# An antibody Fv against a bacterial winged helix-turn-helix regulator

The target is a bacterial winged helix-turn-helix transcriptional regulator.

Target sequence: MKPFVRVMKALSDPSRVKIMKLLQRRQLCVCELTAGLGLAQPTVSKHLKILEEAGLVTSTKEGLWVNYRLADGESSPYAAALIGNLRHWLNDDPEIMRLYERLPHLNRETLCGK

Starting Fv: VH: QVQLQESGPGLVKPSETLSLTCTVSGFSISYYEMHWVRQAPGKGLEWLGVISSFGFTEYNTPFTSRLTISVDTSKNQFSLKLSSVTAADTAVYYCARGNLTGFKHWGQGTLVTVSS VL: EIVLTQSPDFQSVTPKEKVTITCRASQSVGSNLHWYQQKPDQSPKLLIKHASTLASGIPSRFSGSGSGTDFTLTINSLEAEDAATYYCQQNYSSPDTFGQGTKLEIK

Structure prediction before any mutation:
């Protein structure tokens, strides 16, 4: 039961849902997510840790950047189910639509190049 | 071990319905998106459609009127039905498990020939 | 629908050389572009996911790059076993689409 509850708790937060919907479109670094969500970077980092521990996201290093993306669901059937179905959910939600309008303007070179 | 195996008739007459089953093992189909992809002899890969674990389906545009994908979670199987087939539907048919990170697991493929 | 155009269609290459295959999307697919290897009479095999992430069990000589519309698969030191057809695939927007394929032969 604990692995199931961990995934459900990880998605029981609007900011973490927004992170998942943004990562459906492309991988993003912490500063891009921070700019997209309008939250403080330590807050976004905590959200990403919760999602990663639930098997919903994963990260890789690219030079100085840490890029986050959706997990492949190989480690958790509960995460796999939610990742797969979330693709079909909330696409007409006004907050999600606004996030997708902002997404093309998120660029780590202009946002966090300093 | 994650395994997928396509099964069904290798020969289908024109205008009839092509019917295939994918049987999976090593995982419960109830948690995963399942896809059908085909490849005509000597040609490239063509995505046919997907069924999600909650039963949402999406089909490639040329197939929306002819294709049905369904799942039987009690048998750990999902199926493809393609109606009104022609010789253009002759292909190797693959089932695959995947999501937005690509298709990691594939069946071995089964050749279906449409011929009178 | 998003069309993926690969270049080249065919290439004959020498072992140990570097090989580059490109995939161009008709509109942005973000980083939702994946690469597959297919050997004759075999199922496709996932090589690269999300444009640049090496799939589990794939040799490090394979790498991917790109975002948006222009993507590249690179094989840094080609081995004989790499003779295959390579496909790019996008799942950014339904329907999922594949490139037409690039056939590599080892000479």
């Amino acid at each position: 039961m604990k692995p199931f509850v961990r995934v459900m708790k990880a998605l029981s937060d609007p900011s973490r849902v927004k992170i998942m919907k943004l990562l459906q479109r492309r991988q993003l670094c912490v500063c891009e997510l921070t700019a997209g969500l309008g939250l403080a970077q330590p807050t976004v980092s905590k959200h990403l840790k919760i999602l990663e521990e639930a098997g919903l996201v994963t990260s890789t290093k690219e030079g100085l950047w840490v890029n986050y993306r959706l997990a492949d669901g190989e480690s958790s059937p509960y995460a796999a189910a939610l990742i797969g179905n979330l693709r079909h959910w909330l696409n007409d939600d006004p907050e999600i639509m606004r996030l997708y309008e902002r997404l093309p303007h998120l660029n780590r070179e202009t946002l966090c190049g300093k | 071990q994650v395994q997928l195996q396509e099964s069904g008739p290798g020969l289908v007459k024109p205008s009839e319905t092509l019917s295939l089953t994918c049987t999976v093992s090593g995982f419960s189909i109830s948690y995963y998106e399942m896809h059908w992809v085909r490849q005509a002899p000597g040609k490239g890969l063509e995505w046919l459609g997907v069924i999600s674990s909650f039963g949402f389906t999406e089909y490639n545009t040329p197939f929306t009127s002819r294709l049905t994908i369904s799942v039987d979670t009690s048998k750990n199987q999902f199926s493809l039905k393609l109606s009104s087939v022609t010789a253009a539907d002759t292909a190797v048919y693959y089932c695959a498990r995947g999501n937005l990170t690509g298709f990691k697991h594939w069946g071995q493929g089964t050749l279906v020939t449409v011929s009178s | 629908e998003i069309v993926l155009t690969q270049s080249p269609d065919f290439q004959s290459v020498t072992p140990k050389e570097k090989v580059t295959i490109t995939c161009r999307a008709s509109q942005s697919v973000g980083s939702n572009l994946h690469w597959y290897q297919q050997k004759p009479d075999q199922s496709p095999k996932l090589l690269i996911k999300h444009a640049s992430t090496l799939a589990s069990g794939i040799p490090s000589r394979f790498s991917g790059s790109g975002s948006g519309t222009d993507f590249t698969l690179t094989i840094n030191s080609l081995e004989a076993e790499d003779a295959a057809t390579y496909y790019c695939q996008q799942n950014y927007s339904s329907p999922d689409t594949f490139g037409q394929g690039t056939k590599l032969e080892i000479k």

Every structure and outcome here is computed rather than measured, so each statement about binding is a prediction from a modelled interface.

## Heavy-chain contacts at E74 and N85

The first mutant is H:K104R (H: and L: mark the binder's heavy and light chains, target residues have no prefix, and each chain is numbered sequentially). The CDR-H3 lysine only grazes E74. With this replacement, the Fv is predicted to bind about as strongly as before. Arginine settles against E74 while H:Y31 loses contact with A81, apparently an even trade. The starting Fv remains the template, the best design so far.

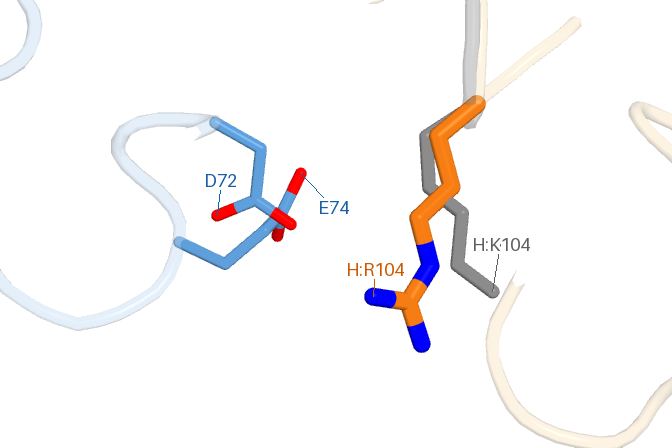
H:K104R beside D72 and E74, with the old side chain gray, the new one orange and target residues blue. Throughout, dashed lines are the polar contacts of just the one model drawn; only those that persist from model to model count as bonds in the text.

Next, H:F54L and H:F56H come together in CDR-H2. H:F54 lies against N85 and W89, with a backbone hydrogen bond to N85, and H:F56 covers H88 and W89. Relative to the template, the pair strengthens the predicted association, and both are carried forward. Leucine keeps the packing without the hydrogen bond, and histidine retains only H88. Smaller side chains may fit more comfortably, but the contacts do not explain the gain, and neither replacement can be credited alone.

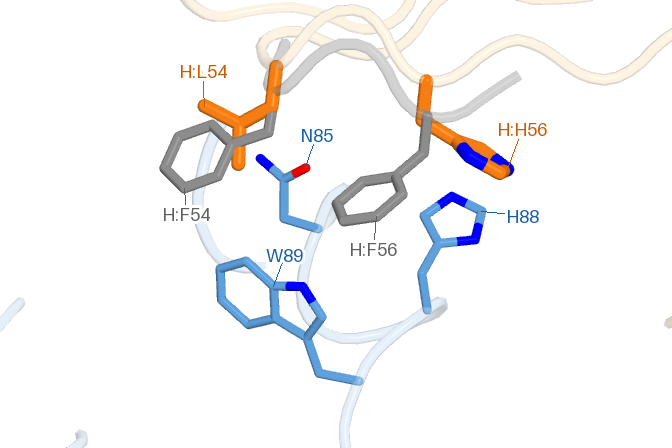
H:F54L and H:F56H with N85, H88 and W89.

## CDR-L1 and CDR-H3 around Q24 and L70

L:N32W replaces a CDR-L1 asparagine that hydrogen-bonds to the backbone of Q24. The computed verdict is strongly detrimental. The tryptophan cannot be placed reliably, so its contacts are unknown. Probably a site suited to a small amide has no room for an indole.

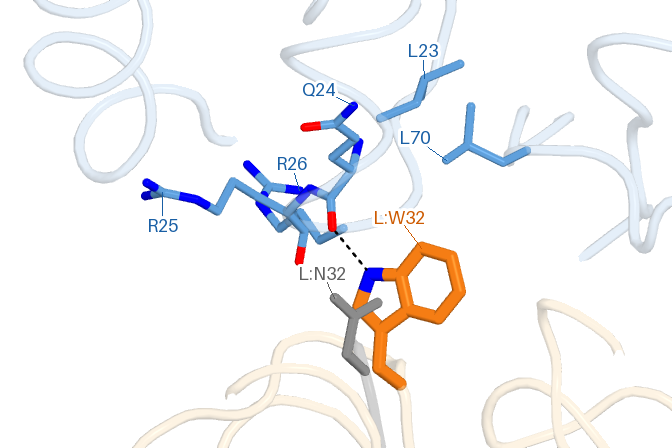
L:N32W near L23, Q24, R25, R26 and L70.

H:L100E changes the CDR-H3 leucine that rests against Q24, L70 and R87. This mutant is expected to bind less strongly. Glutamate touches L70 and I83 but leaves Q24 and R87, and H:Y32 trades its P77 packing for a hydrogen bond to the G73 backbone. The likely cost is putting a carboxylate among hydrophobic side chains without a salt bridge to compensate.

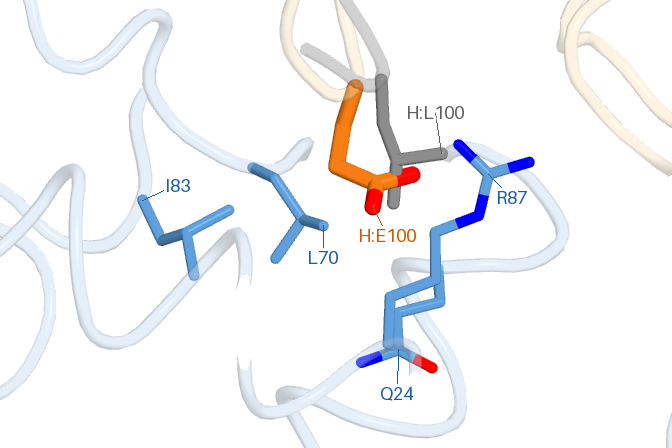
H:L100E among Q24, L70, I83 and R87.

L:S31Y alters a CDR-L1 serine that touches R26 and shares a main-chain hydrogen bond with R25. Compared with the template, the modelled association is stronger, and the tyrosine is kept. It hydrogen-bonds to the backbones of L23 and L70 and lies against R25, R26, Q27 and R69. Bridging two stretches of the target seems to outweigh the loss of the H:E33 contact with G84 and the L:Y92 hydrogen bond to R25.

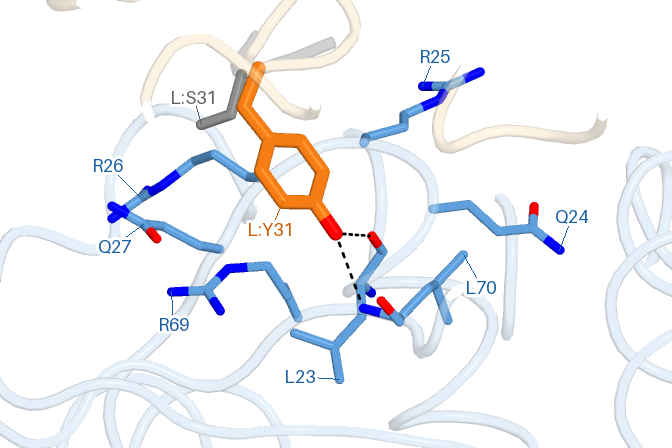
L:S31Y with L23 through Q27, R69 and L70.

H:Y31F is then combined with L:Y31T. The heavy-chain tyrosine sits on P77, Y78 and A81, with a main-chain bond to A81, while the light-chain one makes the bridge just described. The pair is predicted to be detrimental. Phenylalanine preserves its predecessor's contacts, whereas threonine reaches only R26 and Q27, bonding to the latter's backbone. Suspicion falls on the lost bridge, though this mutant cannot separate the two replacements.

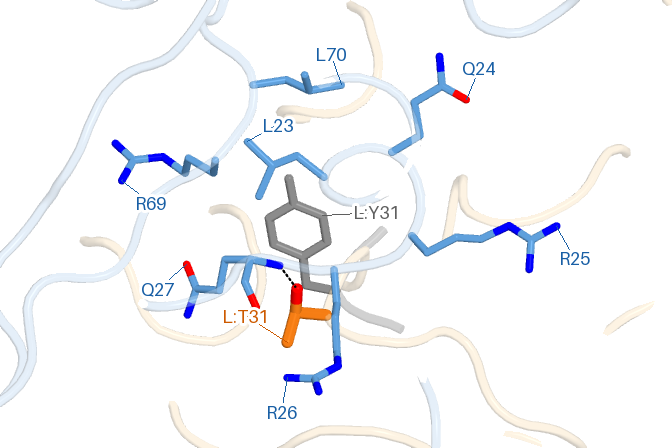
L:Y31T with L23 through Q27, R69 and L70.

Another double mutant, H:L54S with L:Y31K, changes the leucine lying on N85 and W89 along with the same bridging tyrosine. So altered, the Fv is predicted to bind far less strongly. Serine hydrogen-bonds to N85 but gives up the packing, lysine touches only Q27, and L:N32 loses its bond to Q24. Both sites shed contact surface, so either could contribute.

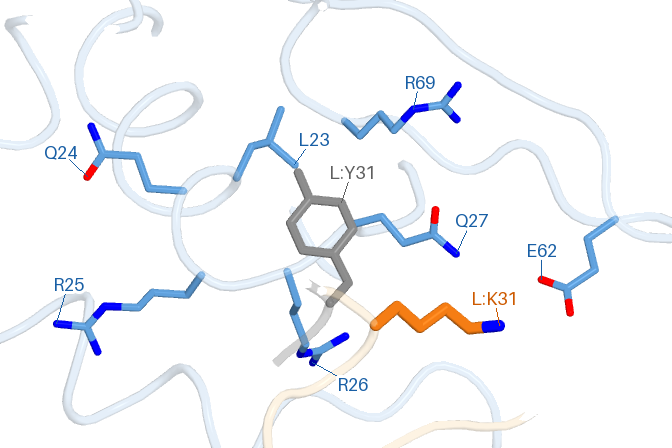
L:Y31K with L23 through Q27, E62 and R69.

L:Y31T alone again replaces the tyrosine that links the L23 and L70 backbones. Relative to the template, it weakens the predicted association. Threonine touches R26 and bonds to the Q27 backbone, but appears too short to span the gap to L70. This replacement could therefore account for the loss seen when it accompanies H:Y31F.

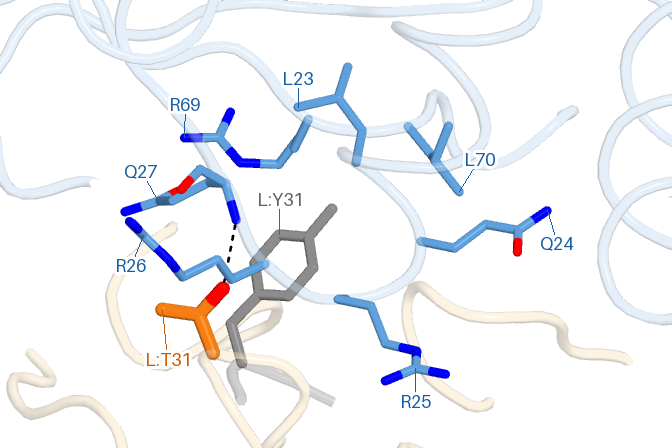
L:Y31T beside L23 through Q27, R69 and L70.

H:L100I returns to the CDR-H3 leucine, which in the current template contacts L70 and R87. The change is computed to be inconsequential, and leucine stays. Isoleucine keeps L70 and lets go of R87, while H:N99 gains packing against D72. Taken with the glutamate mutant, this suggests that hydrophobic character matters more here than exact branching.

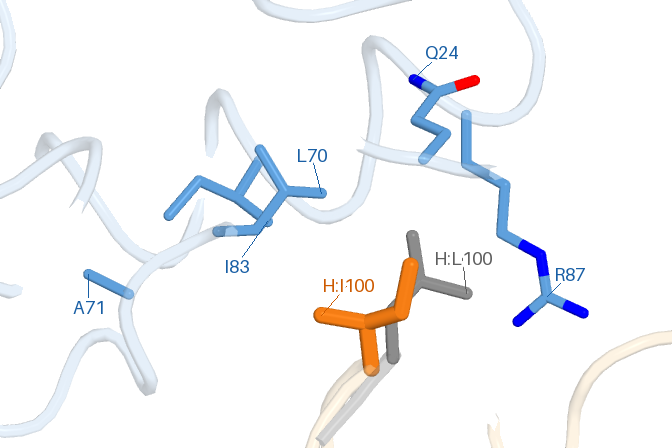
H:L100I among Q24, L70, A71, I83 and R87.

## The D72 region and position 31 of each chain

L:G30E and L:K49E are introduced together. The CDR-L1 glycine just brushes R25, and the framework lysine forms a salt bridge with D72. With both replacements, the Fv is expected to bind much less strongly. L:E30 gains a salt bridge to R26, but L:E49 puts a negative charge beside D72, and L:Y31 loses its L23 hydrogen bond and its packing against R25 and R26. Repulsion is a plausible cause, although a disturbed CDR-L1 may share the blame.

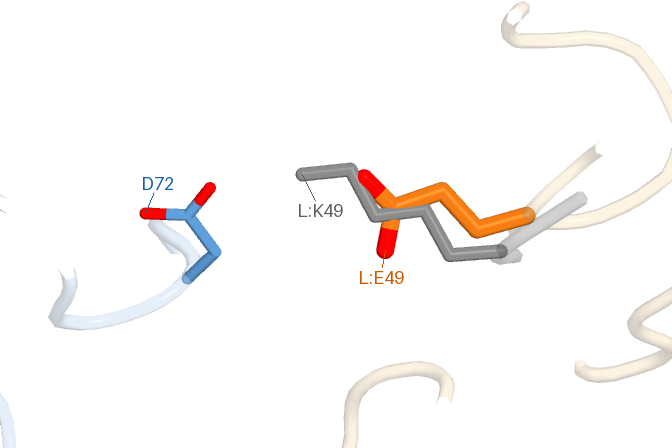
L:K49E next to D72.

H:Y31F by itself removes the hydroxyl from the CDR-H1 ring that covers P77, Y78 and A81. The modelled association is essentially unaltered, so the template keeps tyrosine. Phenylalanine makes the same contacts, including the main-chain bond to A81, which suggests the hydroxyl contributes little.

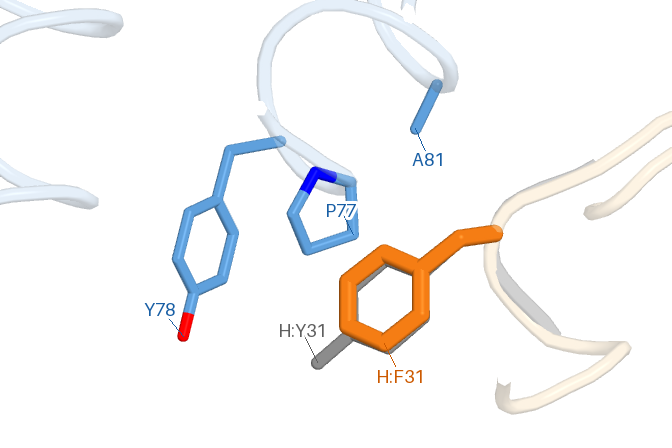
H:Y31F against P77, Y78 and A81.

L:Y31K alone puts a flexible cation in place of the ring lying among R25, R26, Q27 and R69. The predicted effect is severely detrimental. Lysine touches Q27 and finds a salt bridge with E62, but the bonds to L23 and L70 disappear, as do those from L:N32 to Q24 and from L:N91 to R87. Both lysine mutants lose the L:N32 bond while both threonine mutants keep it, which may explain why lysine fares worse. The nearby arginines may also repel it.

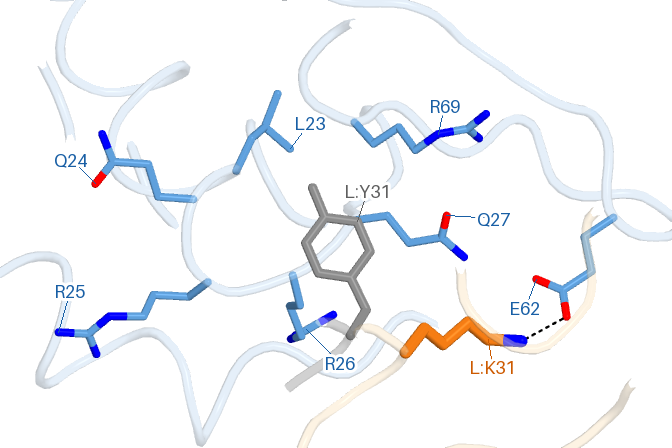
L:Y31K beside L23 through Q27, E62 and R69.

## Contacts from R69 to R87

H:Y32T is paired with L:H50A. The CDR-H1 tyrosine rests on P77 and A80, and the CDR-L2 histidine leans against R69. This mutant is predicted to bind less strongly. Threonine makes no lasting contact, and alanine offers only a backbone hydrogen bond to R69. H:Y31 also loses A81, and the E74 salt bridge passes from H:R97 to H:K104. Removing the rings probably costs packing, though their shares cannot be separated.

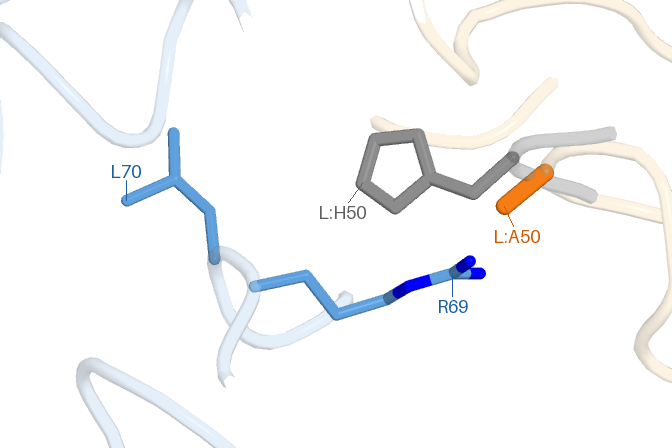
L:H50A with R69 and L70.

L:N91A shortens a CDR-L3 asparagine whose backbone hydrogen-bonds to R87. Relative to the template, it strengthens the computed association and is carried forward. Alanine has no persistent target contact, but L:Y92 now packs against Q24 and regains its bond to R25, and L:Y31 adds a main-chain bond with R25. H:Y31 meanwhile loses A81. The benefit looks indirect, perhaps because a smaller side chain lets the light-chain loops settle closer.

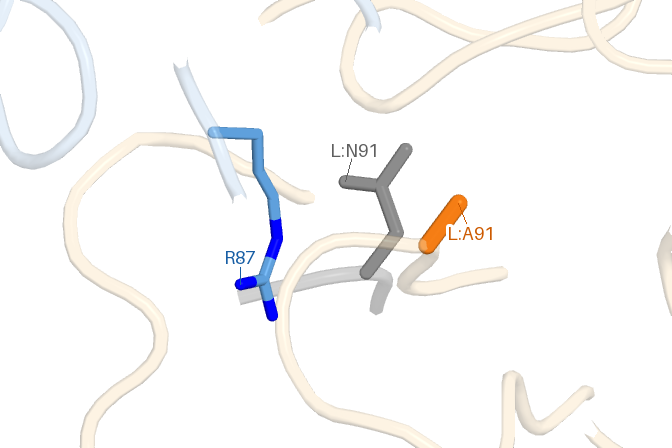
L:N91A near R87.

H:Y32I puts a branched aliphatic residue in place of the ring on P77 and A80. The modelled verdict is strongly detrimental. Isoleucine fails to engage the target, and CDR-H3 loses the contacts of H:R97 with E74, H:N99 with D72 and H:L100 with L70. New salt bridges from H:K104 to E74 and L:D96 to R87 evidently do not compensate. Since threonine also disengages here, the tyrosine probably both supplies reach and helps position CDR-H3.

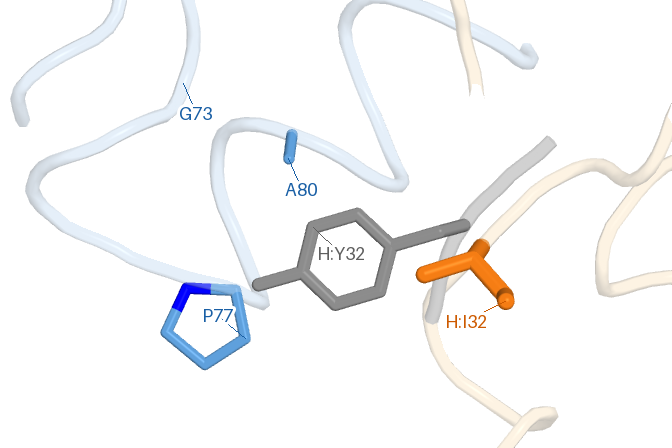
H:Y32I with G73, P77 and A80.

H:T101M lengthens a CDR-H3 threonine that sits against D72. With methionine, the Fv is expected to bind far less strongly. The new side chain touches L70 as well as D72, but H:N99 loses its bond to the D72 backbone and L:Y31 loses its hold on L23. The extra bulk seems to dislodge well-placed neighbours.

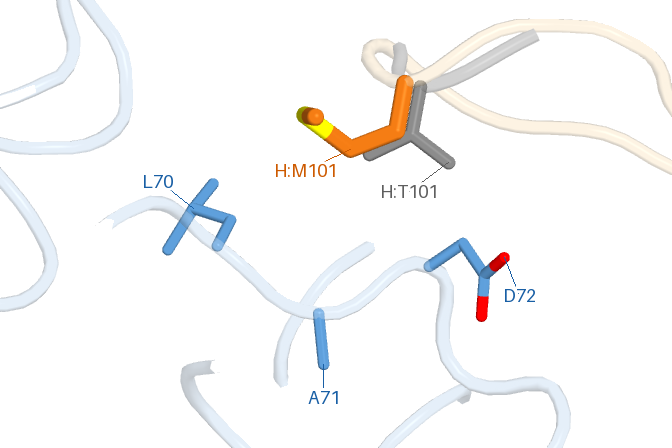
H:T101M beside L70, A71 and D72.

## What the target asks of a binder

The best design carries H:F54L, H:F56H, L:S31Y and L:N91A. It is predicted to bind far better than the starting Fv, and its interface is modelled with confidence.

Final Fv: VH: QVQLQESGPGLVKPSETLSLTCTVSGFSISYYEMHWVRQAPGKGLEWLGVISSLGHTEYNTPFTSRLTISVDTSKNQFSLKLSSVTAADTAVYYCARGNLTGFKHWGQGTLVTVSS VL: EIVLTQSPDFQSVTPKEKVTITCRASQSVGYNLHWYQQKPDQSPKLLIKHASTLASGIPSRFSGSGSGTDFTLTINSLEAEDAATYYCQQAYSSPDTFGQGTKLEIK

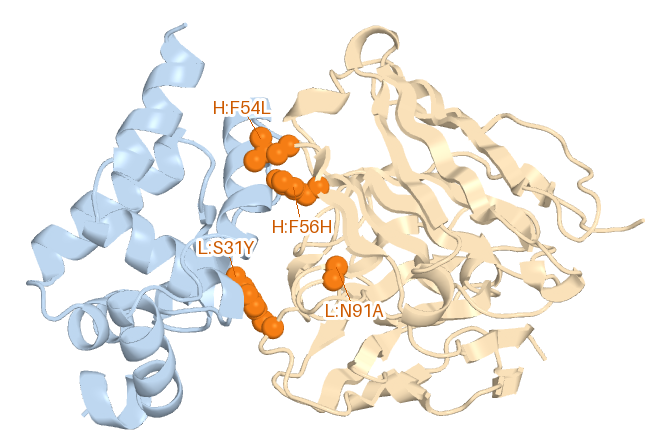
The whole final complex, with the target pale blue, the binder pale orange and side chains that differ from the start as orange spheres.

The predictions favor a binder that grips the exposed backbone around L23 to R25 and L70. Tyrosine is the best residue tried at L:31, joining broad packing to hydrogen bonds with both stretches, and a small amide suits L:32. Alanine is preferred to asparagine at L:91, apparently helping L:Y92 engage Q24 and R25. The acidic D72 and E74 are met by the positive charges of L:K49 and H:R97.

On the heavy chain, the models favor tyrosine at H:32 over P77 and A80, leucine or isoleucine at H:100 against L70, and a compact threonine at H:101. Either aromatic ring tried serves at H:31, and either lysine or arginine at H:104. Leucine and histidine at H:54 and H:56 are supported only as a pair.

The predictions argue against bulk at L:32 or H:101, threonine or lysine at L:31, losing the ring at H:32, and an acid at H:100 or, probably, beside D72. A new contact or salt bridge is not expected to pay if it disrupts the backbone hydrogen bonds made by CDR-L1 and CDR-H3.